Client: This site on a putative quinol monooxygenase from Paenibacillaceae mixes greasy side chains, charges and exposed backbone. How can an antibody Fv cover the greasy parts while giving the polar groups partners to replace water?

The target is: MIIIHADLNVLPDKKEAFLEAVKPLIRASQAEKGCIRYTLMHEVGEEKLIYTFVEEWEDQAALDFHNATDHFITFDKLVPSLTSGKTMKVLTTTDTK

The starting Fv is: VH: EVQLQQSGPELVKPGASVKISCKASGYGYYVSYINWMKQSPEKSLEWIGEINEYNGKTTDNQKFKAKATLTVDKSSSTAYMQLKSLTSEDSAVYYCARDNYHYWGQGTSVTVSS VL: DIVLTQSPASLAVSLGQRATISCRASESLLLAGIDLLQWYQQKPGQPPKVLIYAGDSLKSGVPARFSGSGSGTDFSLNIHPVEEDDIAMYFCQQLLDKPYTFGGGTKLEIK

Computed backbone of the complex, before any changes:
Amino acid sequence: MIIIHADLNVLPDKKEAFLEAVKPLIRASQAEKGCIRYTLMHEVGEEKLIYTFVEEWEDQAALDFHNATDHFITFDKLVPSLTSGKTMKVLTTTDTK
Amino acid sequence: EVQLQQSGPELVKPGASVKISCKASGYGYYVSYINWMKQSPEKSLEWIGEINEYNGKTTDNQKFKAKATLTVDKSSSTAYMQLKSLTSEDSAVYYCARDNYHYWGQGTSVTVSS
Amino acid sequence: DIVLTQSPASLAVSLGQRATISCRASESLLLAGIDLLQWYQQKPGQPPKVLIYAGDSLKSGVPARFSGSGSGTDFSLNIHPVEEDDIAMYFCQQLLDKPYTFGGGTKLEIK
């Protein structure tokens, strides 16, 4: 299983546009066969516009498929205009249970 | 506040190589993508490429693929660009930028003279 | 590669008047209702600074006398009223497709 935490620092006047762009991305990503989890989170009480994608993929093949989808590619092209930066943490678990 | 500090000016001979550093520091810093730009003496800007600071994966402008090599040292929050086989056409100011171009380094002047 | 053509290459404007800088793209920069174009100001000896992102969105801390307009292939940066601090080079950049190309730049002067 592959776990991704991607933090996005959303531009002040782009919060509404960002959240609207994320909805179809989340819906389509959750429908992918190899997707275990795909959610957008925000820390309770945090005033900074930092949003975190929490993703769980069955394997690398599932993640590679996701990265080639139209819904991912379209969203990825929007990121430079909606955010001032992003970070990504990728973790791999070998747990088979 | 995020700051990007680049290495100092380089004066080099044709055929040499240089390695430019770009170190990130400051509050609110996020490990992200680093972009590299060349600004020619006539003030035109060109995108060289991008590197993911987390996994070292690059996307290069084909024009610069043979000229520039991008690397990162995640432990020191430092990105590097190596320029090789330098000619007078490589004389320019080189910039790093992050957070989708909202933060820029101060620039590194490279002068190639015979 | 997407070509961005800026005009004019240089512009002299009286204090308090309007400056208009044009950026034309070789193909539409509109994606999912968002124009993937940024405007930069660069003063001598300094790196570029973002003024406008997403075609018409003013970056926080940039004076309201700067504005971006246009969509698709035709974009404008407006400065009104022009102040002495606005003497700089101005660039557009597209963020739709790599390589992320820039316009050739426009030099603004006060006459």
């Amino acid at each position: 299983m592959i776990i991704i935490h991607a933090d996005l620092n959303v531009l002040p006047d782009k919060k509404e546009a960002f959240l609207e762009a994320v909805k179809p991305l989340i819906r389509a990503s959750q429908a992918e066969k190899g997707c275990i989890r795909y959610t957008l989170m925000h820390e309770v009480g945090e005033e900074k516009l930092i949003y975190t994608f929490v993703e769980e993929w069955e394997d690398q093949a599932a993640l590679d498929f996701h990265n080639a989808t139209d819904h991912f590619i379209t969203f990825d092209k929007l990121v430079p205009s909606l955010t001032s930066g992003k970070t990504m943490k990728v973790l791999t678990t070998t747990d088979t249970k | 506040e995020v700051q990007l500090q680049q290495s100092g000016p380089e004066l080099v001979k044709p055929g040499a190589s240089v390695k430019i550093s770009c170190k990130a520091s400051g509050y609110g810093y996020y490990v992200s993508y680093i972009n590299w730009m060349k600004q020619s003496p006539e003030k035109s800007l060109e995108w060289i490429g991008e590197i993911n600071e987390y996994n070292g994966k690059t996307t290069d402008n084909q024009k610069f693929k043979a000229k520039a090599t991008l690397t990162v040292d995640k432990s020191s929050s430092t990105a590097y660009m190596q320029l090789k086989s330098l000619t007078s056409e490589d004389s320019a100011v080189y910039y790093c930028a992050r957070d989708n171009y909202h933060y820029w380094g101060q620039g590194t002047s490279v002068t190639v003279s015979s | 590669d997407i070509v961005l053509t800026q005009s004019p290459a240089s512009l002299a404007v009286s204090l308090g008047q309007r400056a208009t800088i044009s950026c034309r793209a070789s193909e539409s920069l509109l994606l999912a209702g968002i124009d993937l174009l940024q405007w930069y100001q660069q003063k001598p000896g300094q790196p570029p600074k973002v003024l406008i992102y997403a075609g018409d969105s003013l970056k926080s801390g940039v004076p309201a006398r700067f504005s971006g307009s246009g969509s698709g292939t035709d974009f404008s940066l407006n400065i009104h009223p022009v102040e002495e601090d606005d003497i700089a080079m101005y660039f557009c950049q597209q963020l739709l497709d790599k390589p992320y190309t820039f316009g050739g730049g426009t030099k603004l002067e006060i006459k």

Consultant: Nothing here has been made or assayed; structures and outcomes alike are predictions. Numbering runs sequentially along each chain, and residues not marked heavy or light are the target's. Initially, the light chain covers the helix around Lys77 and Leu78 and the loop from Leu11 to Lys14, while the heavy chain follows the strand from Ser84 to Val90.

Client: The first step is heavy Tyr29Gly + Tyr30Arg + Asn100Ser. Heavy Tyr29 has no steady contact, heavy Tyr30 rests against Ile50 and Thr87, and heavy Asn100 touches Pro80 and hydrogen-bonds to Thr83. Is the predicted binding stronger or weaker?

Consultant: Stronger, so this becomes the incumbent, the design that further changes build on. Heavy Arg30 keeps Thr87 and forms a salt bridge with Asp7, heavy Ser100 bonds to the backbone of Pro80 and Thr83, and heavy Gly29 stays out of contact. The new polar pairings probably help, though no change is isolated.

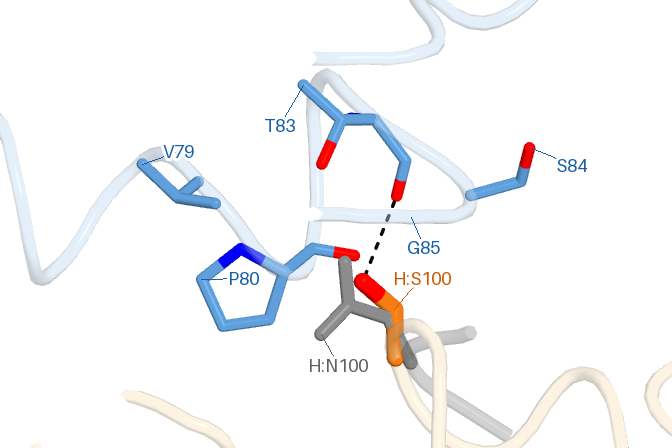
Heavy Asn100Ser near target Pro80 and Thr83, with the old side chain gray, the new one orange and target residues blue. The close-ups each come from a single predicted structure, whose polar contacts are dashed; the text follows the consensus of the predictions, so the two can differ.

Client: Next is heavy Val31Thr + light Ala54Met + light Asp97Trp. The valine grazes the target strand, the alanine grazes Lys14 and Ser81, and the aspartate pairs with Lys77. Is this a stronger predicted binder?

Consultant: No, far weaker. No reliable pose emerges, so the lost charge pair is only a suspect.

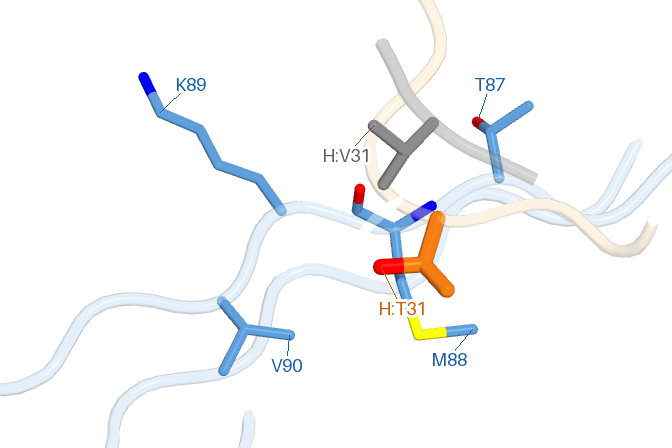
Heavy Val31Thr, laid onto the earlier pose, beside target Thr87 and Met88.

Client: Take heavy Tyr27Gln + Arg30His + Tyr54Thr + light Leu96Gln. Heavy Tyr27 touches Thr87, heavy Arg30 pairs with Asp7, heavy Tyr54 bonds to Val90's backbone, and light Leu96 brushes Lys77. How does predicted binding stack up against the incumbent?

Consultant: Behind it. Heavy His30 keeps Thr87 but lacks the salt bridge, and both tyrosines' contacts go. Any of these losses could matter.

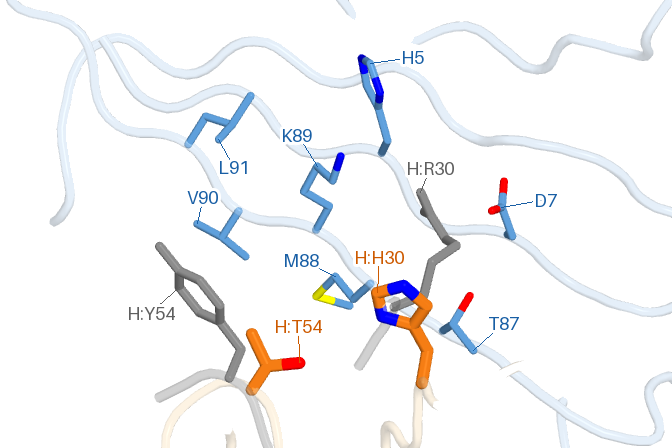
Heavy Arg30His + Tyr54Thr near target Asp7, Thr87 and Val90.

Client: In heavy Tyr54Phe + light Ser57Asn + light Leu96Ile, the old tyrosine bonds to Val90, the serine bonds to Asp13 and Lys14, and the leucine skims Lys77. Is complex formation favoured or disfavoured?

Consultant: Strongly disfavoured, by prediction. Heavy Phe54 lies against Met88 and Val90 but has no hydroxyl to bond with, and light Asn57 scarcely meets the loop. Heavy Ser100 also loses its Pro80 bond. Lost hydrogen bonds are a plausible cause.

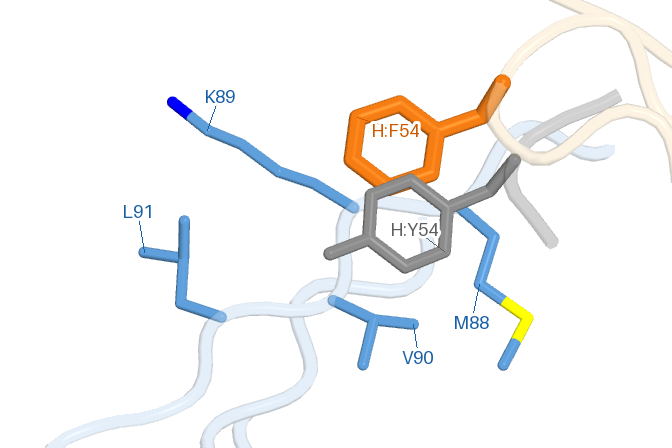
Heavy Tyr54Phe beside target Met88 and Val90.

Client: Light Ala32Lys + Ile34Leu replaces two residues touching Leu78, the isoleucine also reaching Leu82. Which describes it better, stronger than the incumbent or weaker?

Consultant: Stronger, as modelled, and both changes carry forward. Light Lys32 adds Thr74 and light Leu34 adds Ser81. Fuller coverage of the helix apparently outweighs the loss of heavy-chain bonds to Val90 and Pro80.

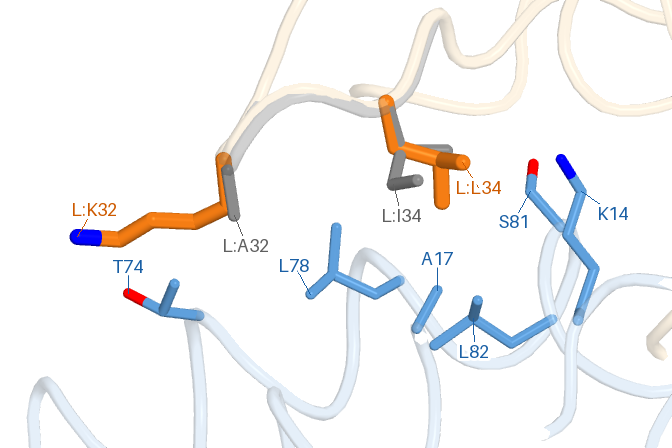
Light Ala32Lys + Ile34Leu around target Thr74, Leu78, Ser81 and Leu82.

Client: Now heavy Ser32Leu + heavy His102Tyr + light Asp35Asn. The serine bonds to Lys86's backbone, the histidine rests on Ser84, and the aspartate grazes Ser81. Is this stronger?

Consultant: No, it is predicted to be weaker. Heavy Tyr102 adds Leu11, but heavy Leu32 cannot supply the side-chain hydrogen bond, and light Leu34 slips off Ser81. Those losses may outweigh the gain.

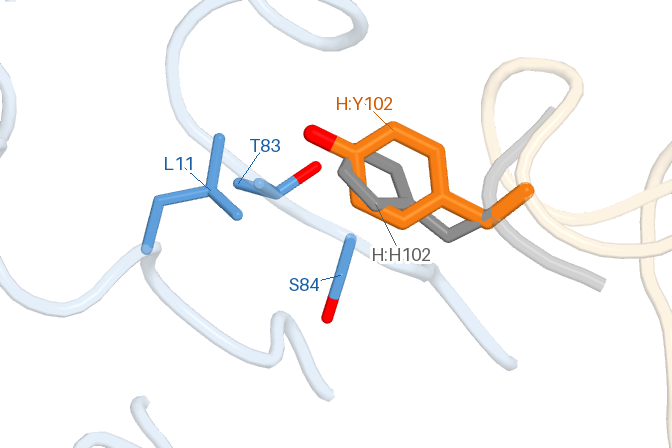
Heavy His102Tyr near target Leu11 and Ser84.

Client: Suppose heavy Ser32Leu + His102Tyr, replacing the same Lys86 and Ser84 partners, comes with light Leu30Val, whose leucine has no lasting contact. Where does that stand?

Consultant: Far behind the incumbent in computed binding. Contacts shift much as in the previous step, and light Val30 stays off the target, so they don't explain the larger drop.

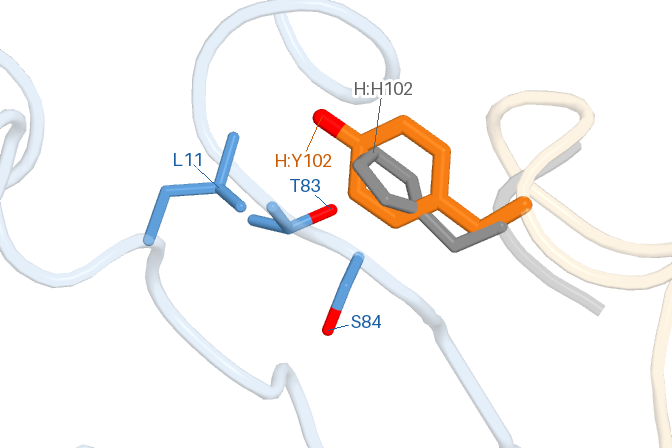
Heavy His102Tyr with target Leu11, Thr83 and Ser84.

Client: Consider heavy Asp99Glu + light Tyr53Val + light Leu95Trp. The aspartate touches Gly85, the tyrosine covers the Leu11 loop and bonds to Asp13, and the leucine meets Pro80. Does this favour or disfavour the complex?

Consultant: Neither; predicted binding is about level, and the incumbent stays. Heavy Glu99 adds Thr87, light Val53 touches Leu11 and Ser81, and light Trp95 keeps Pro80. A bond to Lys77 appears while those to Asp13, Thr83 and Lys86 vanish, so gains and losses may cancel.

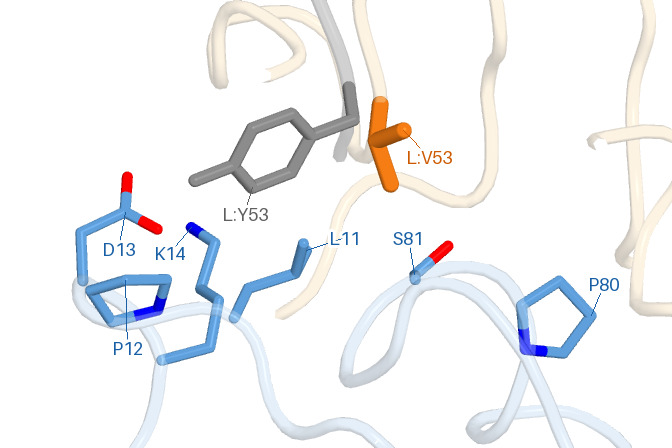
Light Tyr53Val near target Leu11, Asp13 and Ser81.

Client: What about heavy Val31Tyr + heavy Ser100Phe + light Leu34Phe? The valine pairs backbone to backbone with Met88, the serine bonds to Thr83, and the leucine covers Leu78, Ser81 and Leu82. Stronger or weaker?

Consultant: Much weaker, in the prediction. Heavy Tyr31 keeps the backbone pairing, light Phe34 adds Ala17, and heavy Phe100 spreads over Val79, Pro80, Gly85 and Lys86 without the Thr83 bond. Three added rings may crowd the site; touching more need not mean fitting better.

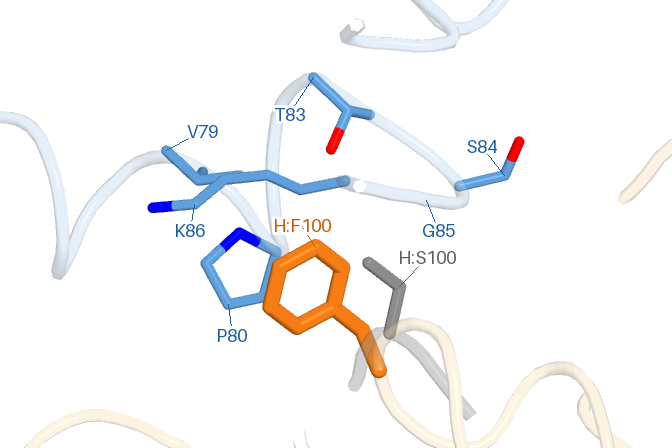
Heavy Ser100Phe among target Val79, Pro80, Thr83 and Lys86.

Client: Then heavy Ser32Asp + light Leu34Val + light Leu36Tyr + light Asp97Trp. The serine bonds to Lys86, the first leucine covers the helix, the second only skims it, and the aspartate pairs with Lys77. Does it bind more strongly?

Consultant: No, far more weakly as modelled, and in a different pose. Heavy Asp32 now pairs with Lys77, light Trp97 has no steady partner, and light Val34 hardly reaches the helix, though light Tyr36 meets Leu78. Relocating the negative charge may encourage the rearrangement.

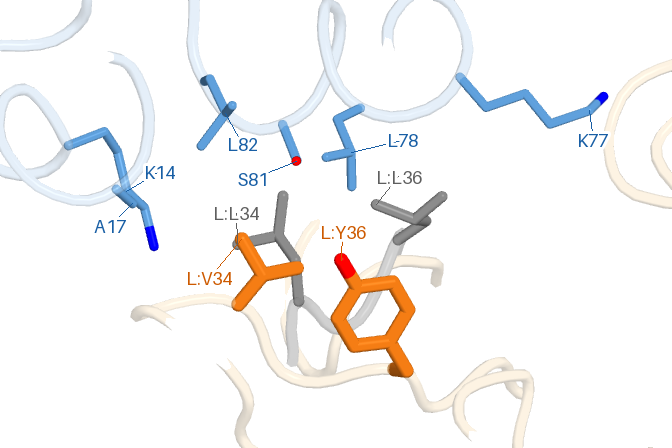
Light Leu34Val + Leu36Tyr near target Lys77, Leu78 and Leu82.

Client: Next, heavy Arg30Tyr + Asn52Asp + His102Tyr + light Asp56Ser. The arginine pairs with Asp7, the asparagine brushes Met88, the histidine touches Ser84, and light Asp56 has no steady contact. How does it compare?

Consultant: Its predicted binding trails the incumbent's. Heavy Tyr30 lies along Thr87 to Lys89, heavy Tyr102 keeps Ser84, and the other two stay clear. The extra strand contact probably fails to repay the lost salt bridge.

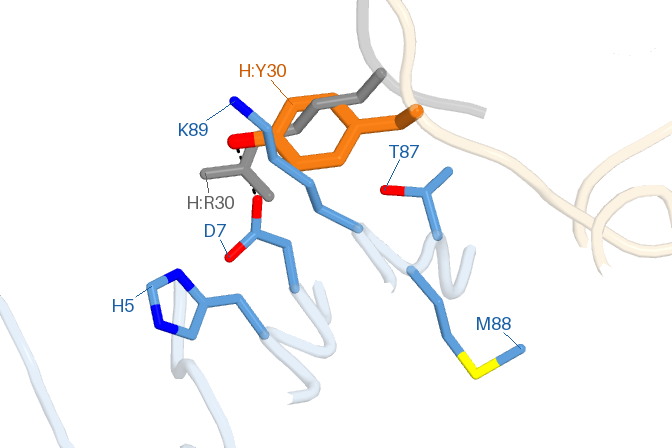
Heavy Arg30Tyr beside target Asp7, Thr87 and Lys89.

Client: With heavy His102Thr + light Ala54Gln + light Leu96Trp, the old histidine rests on Ser84, the alanine skims Lys14 and Ser81, and the leucine skims Lys77. Is association favoured or disfavoured?

Consultant: Heavily disfavoured in the prediction, with no trustworthy pose. The two larger light-chain residues might not fit, but there are no contacts to confirm that.

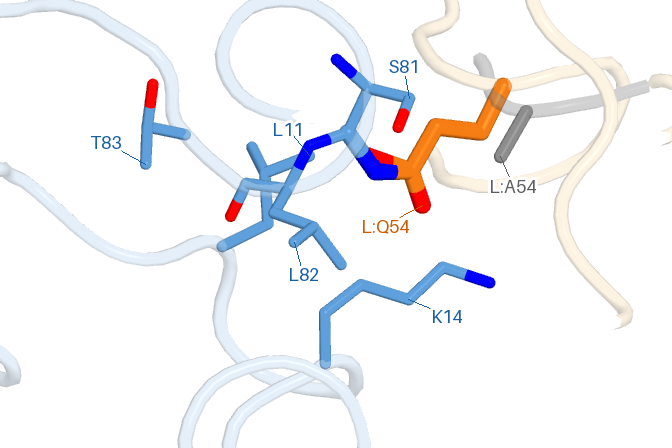
Light Ala54Gln near target Lys14 and Ser81.

Client: And heavy His102Tyr + light Asp35Asn on their own, where the originals touch Ser84 and graze Ser81, respectively? A stronger binder or a weaker one?

Consultant: A weaker one, as computed. The contacts are essentially unchanged and offer no explanation. It does show that this pair falls behind even without heavy Ser32Leu.

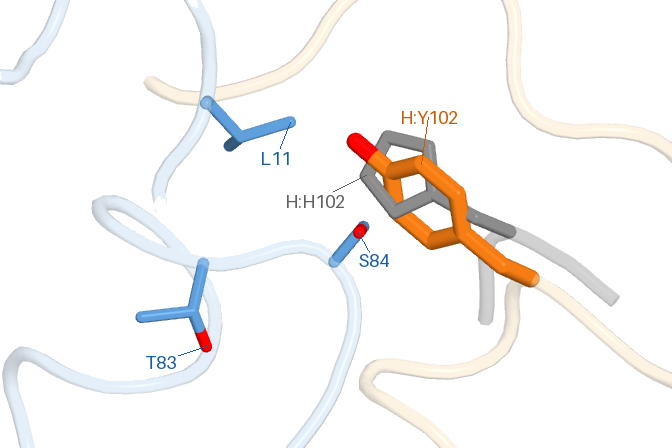
Heavy His102Tyr beside target Thr83 and Ser84.

Client: Heavy Gly28Thr + light Leu30Val changes two residues with no stable target contact. Is the variant stronger?

Consultant: No, weaker binding is expected. Neither new residue engages the target, so contacts don't account for it. Both side chains branch close to the backbone, which might disturb loop shape.

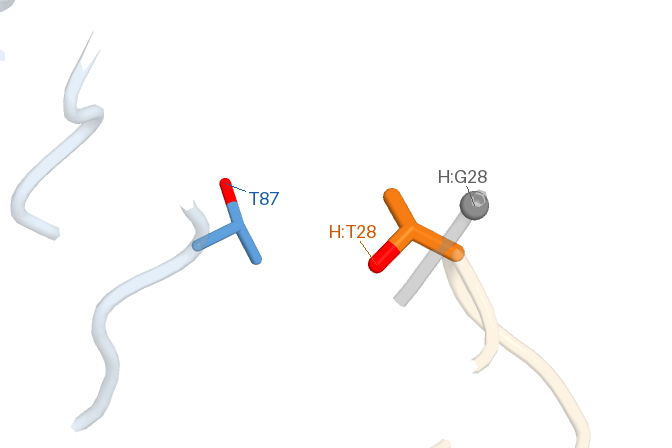
Heavy Gly28Thr near target Thr87, with the old binder laid onto the new pose.

Client: In heavy Arg30His + heavy Asn52Phe + light Lys32Leu, the arginine starts paired with Asp7, the asparagine brushing Met88, and the lysine against Thr74 and Leu78. How does it stack up?

Consultant: Behind the incumbent on predicted binding. Heavy Phe52 settles against Met88, but heavy His30 offers Asp7 only a hydrogen bond, and light Leu32 loses Leu78. A mostly neutral histidine is probably a poor substitute for arginine here.

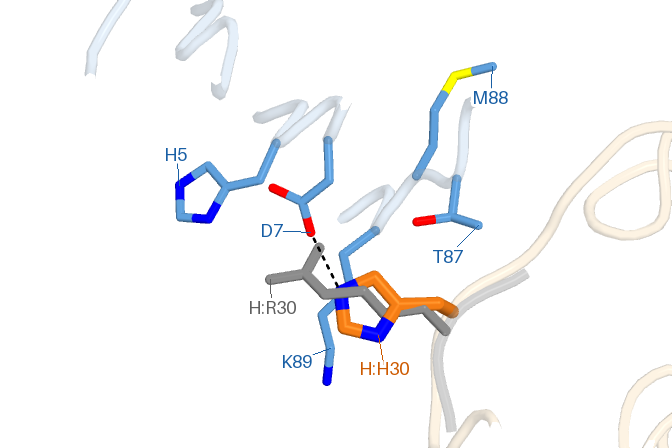
Heavy Arg30His near target His5, Asp7 and Thr87.

Client: Take heavy Asn52Asp + heavy His102Tyr + light Lys59Tyr + light Tyr100Thr. The asparagine grazes Met88, the histidine touches Ser84, and neither light residue has a steady contact. Is complex formation favoured or disfavoured?

Consultant: Favoured, by prediction, and all four changes are kept. Light Tyr59 and heavy Tyr102 both reach Leu11, and the latter bonds to Pro80's backbone. Heavy Asp52 and light Thr100 stay clear. Elsewhere, heavy Lys57 pairs with Asp64 and light Leu96's backbone bonds to Lys77, while heavy Ser100 loses its Thr83 bond. Both heavy changes also appear in a losing step, so context seems to matter, perhaps through shared coverage of Leu11.

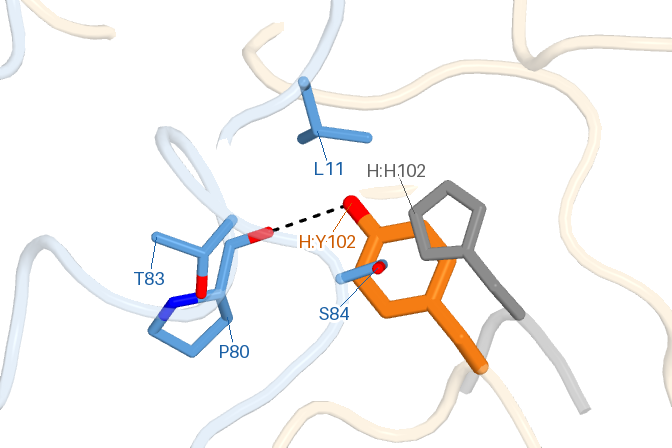
Heavy His102Tyr among target Leu11, Pro80 and Ser84.

Client: Which design is best overall?

Consultant: This incumbent, predicted to bind far better than the start. It carries heavy Tyr29Gly + Tyr30Arg + Asn52Asp + Asn100Ser + His102Tyr and light Ala32Lys + Ile34Leu + Lys59Tyr + Tyr100Thr.

Its sequence is: VH: EVQLQQSGPELVKPGASVKISCKASGYGGRVSYINWMKQSPEKSLEWIGEIDEYNGKTTDNQKFKAKATLTVDKSSSTAYMQLKSLTSEDSAVYYCARDSYYYWGQGTSVTVSS VL: DIVLTQSPASLAVSLGQRATISCRASESLLLKGLDLLQWYQQKPGQPPKVLIYAGDSLYSGVPARFSGSGSGTDFSLNIHPVEEDDIAMYFCQQLLDKPTTFGGGTKLEIK

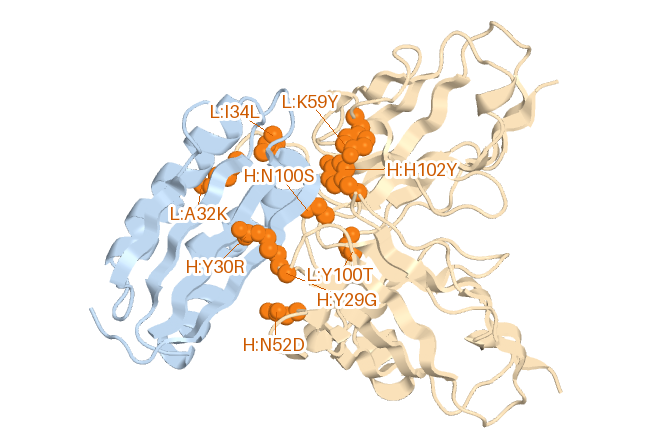
The final complex, with the target pale blue, the binder pale orange and side chains that differ from the start as orange spheres.

Client: So what does this target want from a binder?

Consultant: The changes come in groups, so single-position lessons are inferences. The predictions favour two charge pairs: arginine at heavy 30 for Asp7, and aspartate at light 97 for Lys77. Every step removing either falls behind.

Along the strand, they favour backbone pairing between heavy 31 and Met88, a small hydrogen-bonding serine at heavy 32, and tyrosines at heavy 27 and 54. A compact serine suits heavy 100, beside Pro80. The Leu78 patch takes aliphatic packing from leucines at light 31, 34 and 36 and lysine at light 32. Around Leu11, the favoured set is tyrosine at light 53, light 59 and heavy 102, with light Ser57 bonding to Asp13 and Lys14.

They argue against swapping small polar partners for bulk, adding several rings at already close contacts, and assuming that loop residues off the interface are free to change.